Substitutions in a nanobody against a phage gp6-like head-tail connector protein from Desulfosporosinus

Target: MGLLTPQEAADMLRLPDPADYPQLNILLPFVEDFIKTATGHDWASDLTIDPTAKMLAATLAVRWFDDPAQMGNIPGNDIGVKSLIGQLHAKALGMLVV

Starting nanobody: EVQLVESGGGLVQAGGSLRLSCVASGIPISKLILAWYRQPPGNERDWVATIIRDNLYYADSVKGRFTVSRDNAKNTLYLQMNSLEPEDTATYYCWDLRRKIWGQGTLVTVSS

This is the structural model for those sequences.
Amino acid sequence: MGLLTPQEAADMLRLPDPADYPQLNILLPFVEDFIKTATGHDWASDLTIDPTAKMLAATLAVRWFDDPAQMGNIPGNDIGVKSLIGQLHAKALGMLVV
Amino acid sequence: EVQLVESGGGLVQAGGSLRLSCVASGIPISKLILAWYRQPPGNERDWVATIIRDNLYYADSVKGRFTVSRDNAKNTLYLQMNSLEPEDTATYYCWDLRRKIWGQGTLVTVSS
């Protein structure tokens, strides 16, 4: 179980059946690992998935499904994605004292 | 060529309400994934709320007070903001997730 299920990703991408899109099996774990590294916390392991983490995962999945050559790349001017990463990083830092 | 224009900001007392609008042009809003962000004075832009198809997502700080909705006939995304607090003071922006396009923003000031 990850930040996004294959069905959730298919719904966002307007794909009729996630089983017909095996690239999701590579993309979704990649997105999960990228967010963990970028923010310092394994958001997919939480009992309740943080909505900001889910929003970041949705954003990256849509972007990188559309353009796989850009997987792992966050353009410097992407304020929307950088904001989500920053919010999650701040939350992860707060967890270190608890 | 998608364009987004926000409106509805203004000065409001704490506890009050405002409804923001984001009018899209160039493509039907039903084909867009739009989000609300806000930028408090002197701070970074923060994600607030998103509607993806029929699912609603809210940041923890606004859950229960803000409601995102969409009117396809008017090609408009709305943010209904209730129980406003001074911490909600910010310029509010609409963002197209896929195209990375921002509107110009609308200023909301919540006074105590």

The site was largely helical, with nonpolar target residues such as Met12, Met55 and Val62 bordered by charged ones, including Asp11, Arg14, Arg63 and Asp78. The nanobody, numbered sequentially, met it with its three CDR loops and its framework. All structures and binding effects here were computed, not measured. Each mutant was made from and compared with the reference, the best design so far.

1. K100R changed CDR3 Lys100, which lay against target Arg63 despite their like charges. Following this substitution, the nanobody was predicted to bind more strongly, and the mutant became the reference. Arg100 stayed beside Arg63 and also reached target Pro75 and Asp78, probably through its broader guanidinium group.

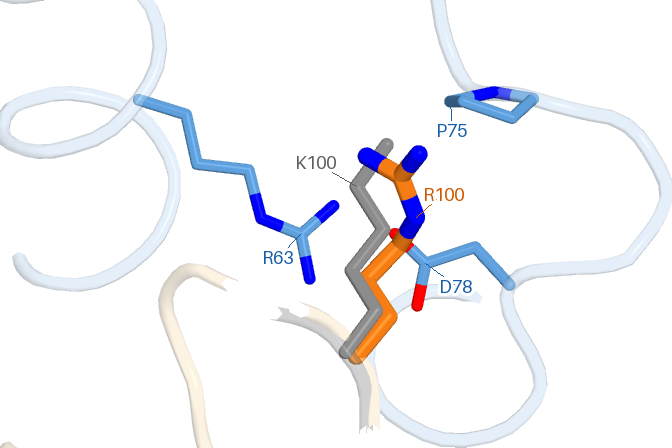
K100R near target Arg63, Pro75 and Asp78, with the old side chain gray, the new one orange and target residues blue. Each close-up shows one of several predicted models, with close polar atoms joined by dashes; the text goes by what most predictions agree on, which may be fewer bonds.

2. T50P replaced CDR2 Thr50, which rested on target Met55. This substitution tended to worsen predicted binding greatly. Pro50 made no lasting contact, and framework Trp47 lost its backbone hydrogen bond to target Gln87. Proline, lacking an amide hydrogen, may have distorted the strand.

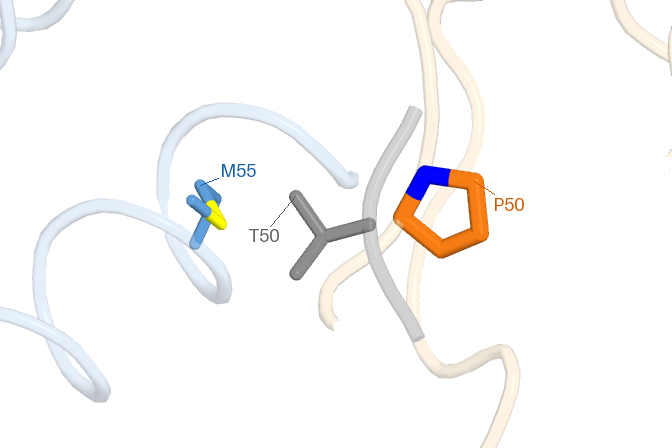
T50P beside target Met55.

3. I52A, R53K, Y57S and R98L came together. In CDR2, Ile52 had touched target Met12, Arg53 target Asp11 and Arg14, and Tyr57 target Lys54; CDR3 Arg98 had met target Val62 and formed a salt bridge with Asp66. As a result of these substitutions, much predicted affinity was lost. The mutant could not be placed reliably, and no single change could be blamed.

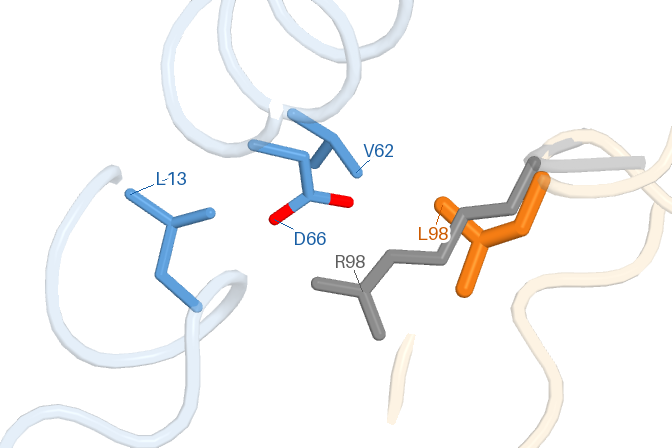
R98L laid onto the reference pose, with target Leu13, Val62 and Asp66.

4. L97N altered CDR3 Leu97, which contacted target Thr59 and Val62 and hydrogen-bonded through its backbone to Arg63. The mutant was predicted to bind far more weakly. Asn97 retained only Thr59, suggesting that a polar amide suited this mostly nonpolar patch poorly.

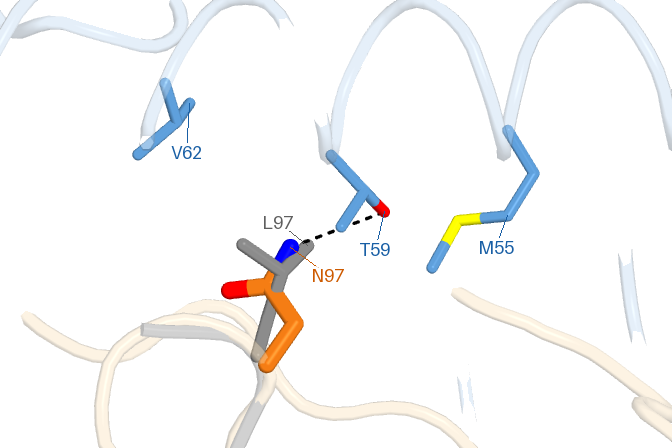
L97N with target Met55, Thr59 and Val62.

5. T50I, R53E, Y57E and L97F replaced residues touching, respectively, target Met55, Asp11 and Arg14, Lys54, and Thr59, Val62 and Arg63. The set tended to worsen modelled binding sharply. No dependable pose emerged, so contacts could not explain the loss.

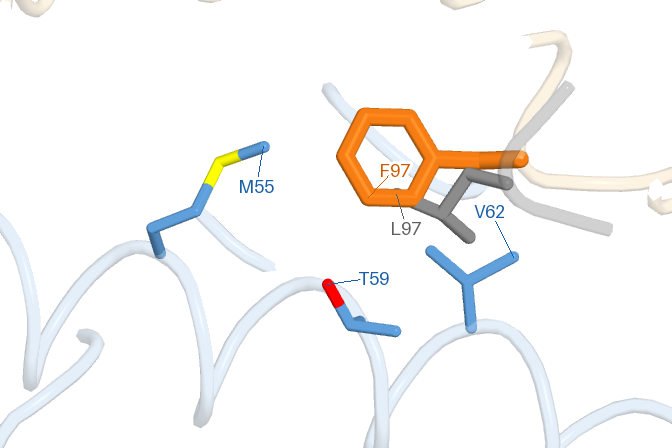
L97F with target Met55, Thr59 and Val62.

6. R53D, Y57F, W95Y and R100K were combined. Arg53 had met target Asp11 and Arg14, Tyr57 target Lys54, CDR3 Trp95 target Gly80, and Arg100 target Arg63, Pro75 and Asp78. As a result, predicted affinity was lost. Asp53 formed a salt bridge with Arg14, Phe57 added target Met55 and Tyr95 hydrogen-bonded to Arg63, but Lys100 gave up Pro75 and Asp78. Attractive new contacts did not guarantee a better design.

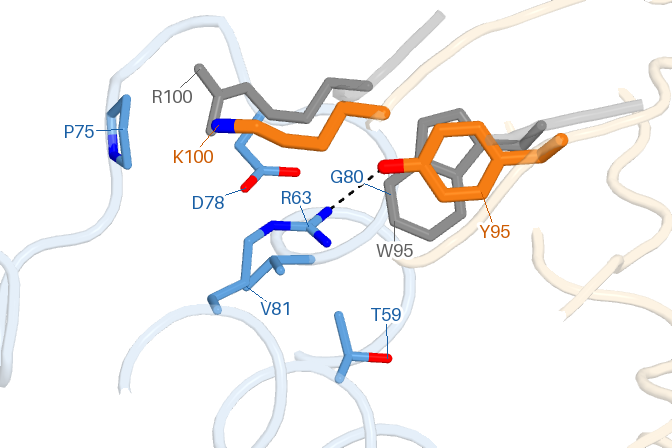
R100K and W95Y near target Arg63, Pro75, Asp78 and Gly80.

7. S30D, I52W, R98H and R100D changed CDR1 Ser30, whose backbone hydrogen-bonded to target Arg14, along with Ile52 (at target Met12), Arg98 (at Val62 and Asp66) and Arg100 (at Arg63, Pro75 and Asp78). Following these substitutions, predicted binding was weaker. Asp30 only grazed Arg14, Trp52 kept Met12, and His98 kept Val62 without the salt bridge. Asp100 sat near target Asp78, a repulsion that may have contributed.

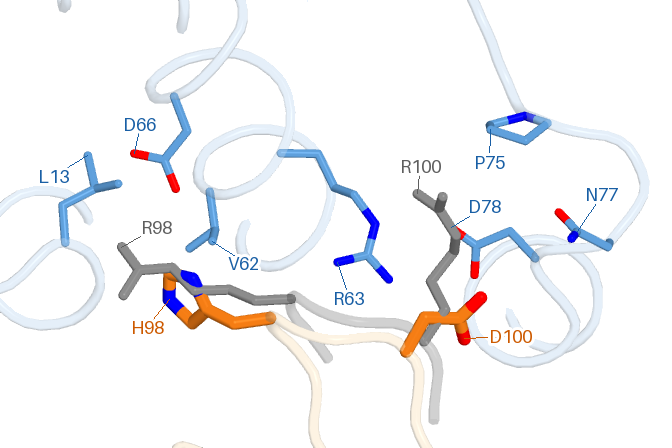
R100D and R98H near target Val62, Arg63, Asp66 and Asp78.

8. W95L replaced the CDR3 tryptophan lying over target Gly80. It tended to worsen predicted binding severely. Leu95 held no persistent contact, and Leu97 slipped off target Val62. Glycine leaves the helix backbone exposed, and a broad indole probably covered it better than leucine could.

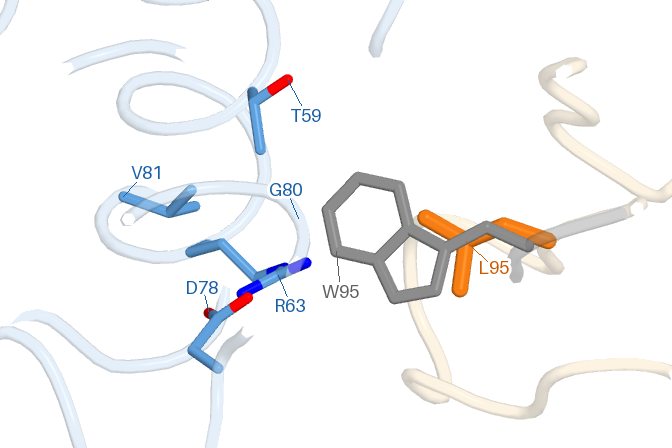
W95L near target Thr59, Arg63 and Gly80.

9. I29V, I33D, N55F and L97I came together. CDR1 Ile29 and CDR2 Asn55 had no regular contacts, CDR1 Ile33 touched target Val62, and Leu97 met target Thr59, Val62 and Arg63. As a result of the four, predicted affinity was gained, and this mutant became the reference. Val29 stayed clear of the target, Asp33 formed a salt bridge with target Arg14, Phe55 reached target Glu8 and Asp11, and Ile97 kept Thr59 and the Arg63 hydrogen bond. Charge pairing and added aromatic surface plausibly helped, though neither was isolated.

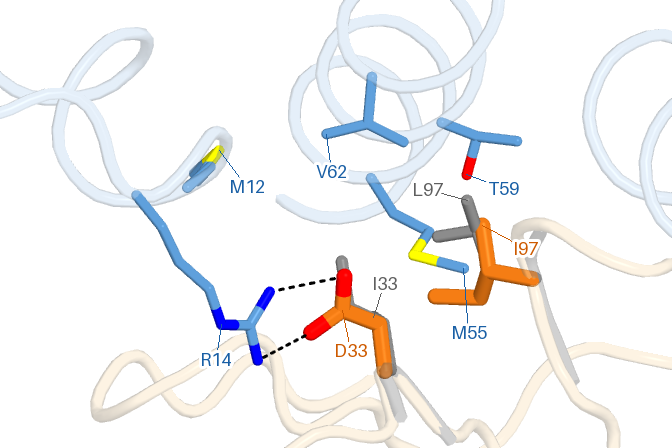
L97I and I33D near target Met12, Arg14, Thr59 and Val62.

10. I52A, D54S and R98Q changed Ile52, then against target Met12 and Ala58; CDR2 Asp54, which had no stable partner; and Arg98, which touched target Val62 and paired with Asp66 but lay near Arg14. Following these substitutions, predicted binding was stronger, and all three were carried forward. Ala52 kept Met12, Ser54 hydrogen-bonded to target Asp11, Gln98 kept Val62, and Trp47 regained a bond to target Gln87 lost in mutant 9. Neutral side chains near Asp11 and Arg14 may have outweighed the lost salt bridge.

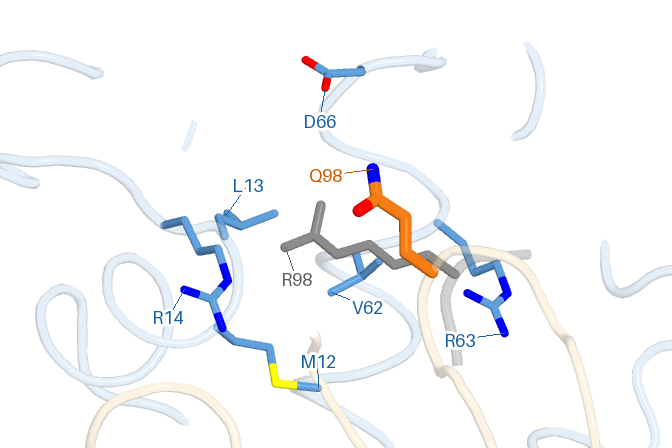
R98Q near target Arg14, Val62 and Asp66.

11. R100K reverted Arg100, which now touched target Arg63 and formed a salt bridge with Asp78. The substitution tended to worsen computed binding greatly. Lys100 kept Arg63 but not the bridge, and Ile97 lost a contact with target Met12. As in mutant 1, arginine seemed better able to engage this patch.

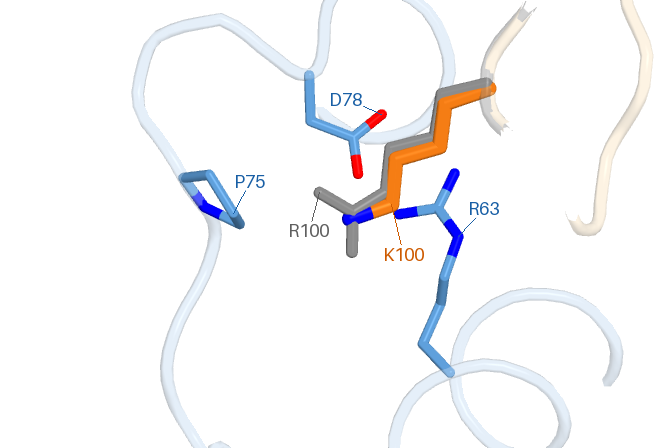
R100K with target Arg63, Pro75 and Asp78.

12. R53F replaced Arg53, which lay against target Asp11 and the like-charged Arg14. As a result, much predicted affinity was lost. Phe53 touched both residues, so the contacts hardly explained the drop; perhaps this charged surface needed a polar partner.

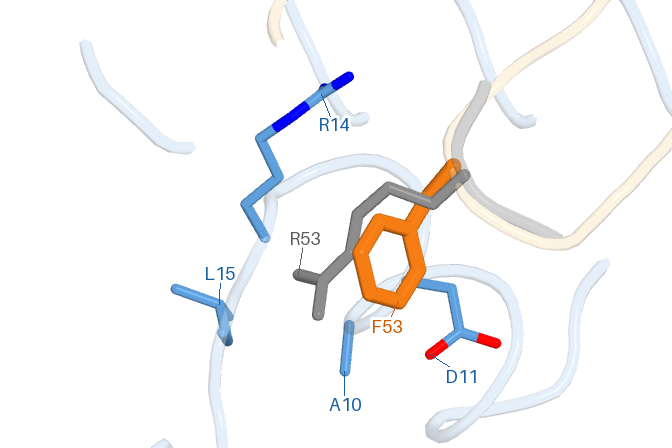
R53F beside target Asp11 and Arg14.

13. D33F, R53K and R100K changed Asp33, paired with target Arg14; Arg53, at target Asp11 and Arg14; and Arg100, at target Arg63 and Asp78. Following these substitutions, the nanobody was predicted to bind more weakly. Phe33 traded the salt bridge for packing against target Met12 and Arg14, and Lys53 kept only Asp11. Lys100 did bridge to Asp78 here, so losing that bridge could not explain every lysine mutant.

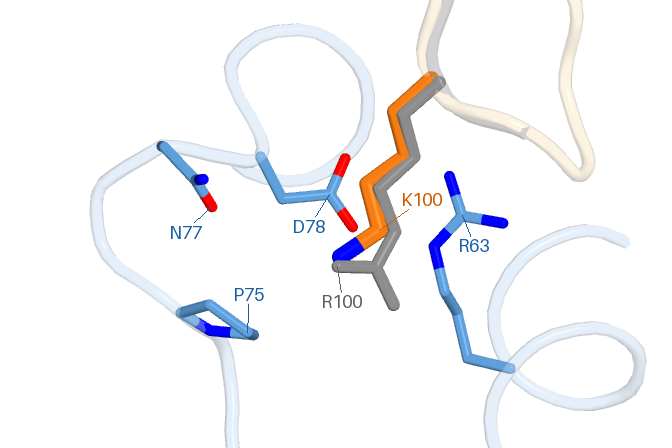
R100K with target Arg63, Pro75, Asn77 and Asp78.

14. K31R, L32P, A52W and S54D altered CDR1 Lys31 and Leu32, which only brushed target Arg14, Ala52 at target Met12, and Ser54, bonded to target Asp11. Together they tended to worsen predicted binding sharply. The pose was too uncertain to read; a strained loop, crowding or repulsion from Asp11 were all possible.

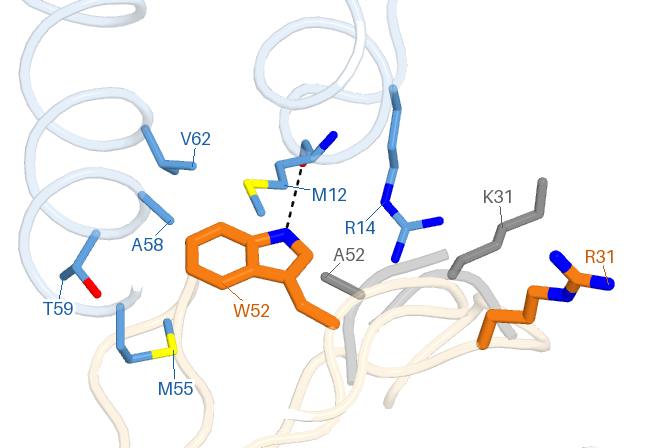
A52W and K31R near target Met12, Arg14 and Ala58.

15. R53L, F55Y and W95E replaced Arg53 (at target Asp11 and Arg14), Phe55 (by now against target Met12, Met55 and Ala58) and Trp95 (at target Thr59 and Gly80). As a result, predicted affinity fell steeply. Leu53 kept only Asp11, while Tyr55 shifted to target Glu8 and Asp11, hydrogen-bonding to the latter as Ser54 lost that bond. Glu95 sat near target Asp78. Lost nonpolar packing and charge repulsion probably both contributed.

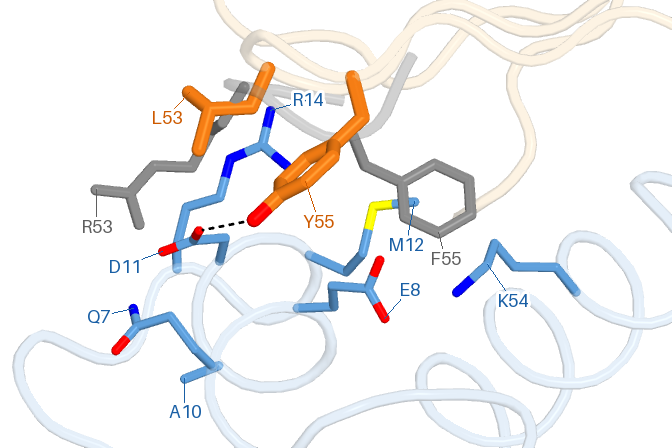
F55Y and R53L near target Glu8, Asp11, Met12 and Arg14.

16. S30D changed Ser30, by then only skimming target Arg14. Following this substitution, the nanobody was predicted to bind about as strongly as before, and the reference was retained. Asp30 was equally peripheral, apparently too distant to form a salt bridge.

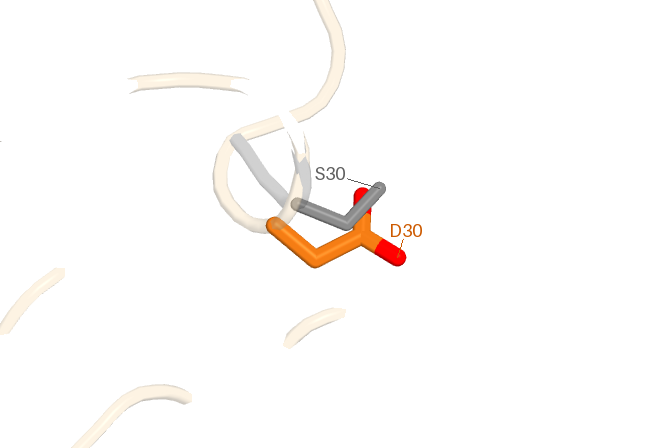
S30D, with no target residue close enough to be drawn.

17. F55Y added a hydroxyl to the CDR2 ring that rested on target Met12, Met55 and Ala58. This tended to worsen predicted binding greatly. The model could not settle on a pose, but the hydroxyl may have been unwelcome in that nonpolar patch, consistent with the shift in mutant 15.

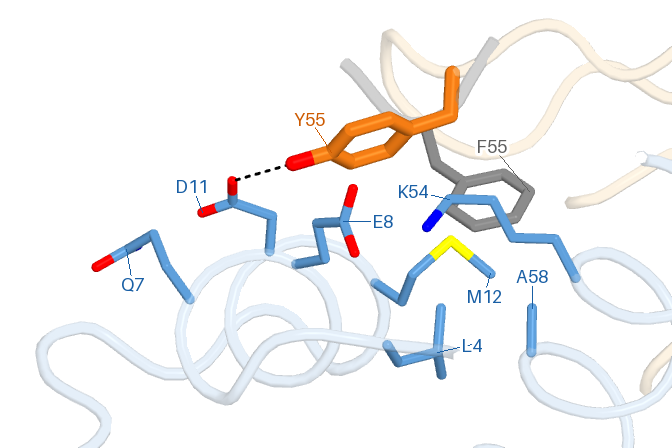
F55Y near target Glu8, Asp11, Met12 and Ala58.

Mutant 10 was the best design overall, with a confidently modelled interface and far better predicted binding than the start. It carried I29V, I33D, I52A, D54S, N55F, L97I, R98Q and K100R.

Final nanobody: EVQLVESGGGLVQAGGSLRLSCVASGIPVSKLDLAWYRQPPGNERDWVATIARSFLYYADSVKGRFTVSRDNAKNTLYLQMNSLEPEDTATYYCWDIQRRIWGQGTLVTVSS

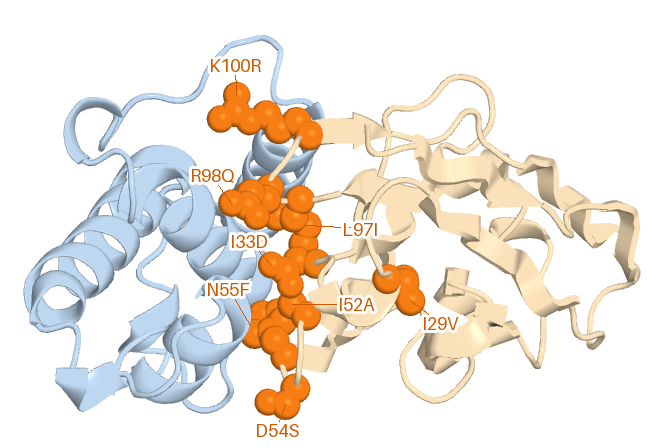
The final complex, with the target pale blue, the nanobody pale orange and side chains differing from the start as orange spheres.

The predictions favored a nonpolar center with polar edges. Single substitutions gave the clearest support to nanobody Trp95 over target Gly80, Phe55 on target Met12, Met55 and Ala58, Thr50 on target Met55, an aliphatic residue at 97, Arg53 beside target Asp11, and Arg100 reaching target Asp78. Asp33 paired with target Arg14, a small Ala52, Ser54 bonded to target Asp11 and a neutral Gln98 were favored only within groups. Framework Tyr37, Trp47 and Trp102 also contacted the target but were never varied.

The predictions argued against proline at nanobody position 50, phenylalanine at 53, tyrosine at 55, leucine at 95, asparagine at 97 and lysine at 100, and less directly against acidic side chains near target Asp78. Even changes as conservative as adding a hydroxyl or exchanging arginine for lysine were computed to be costly.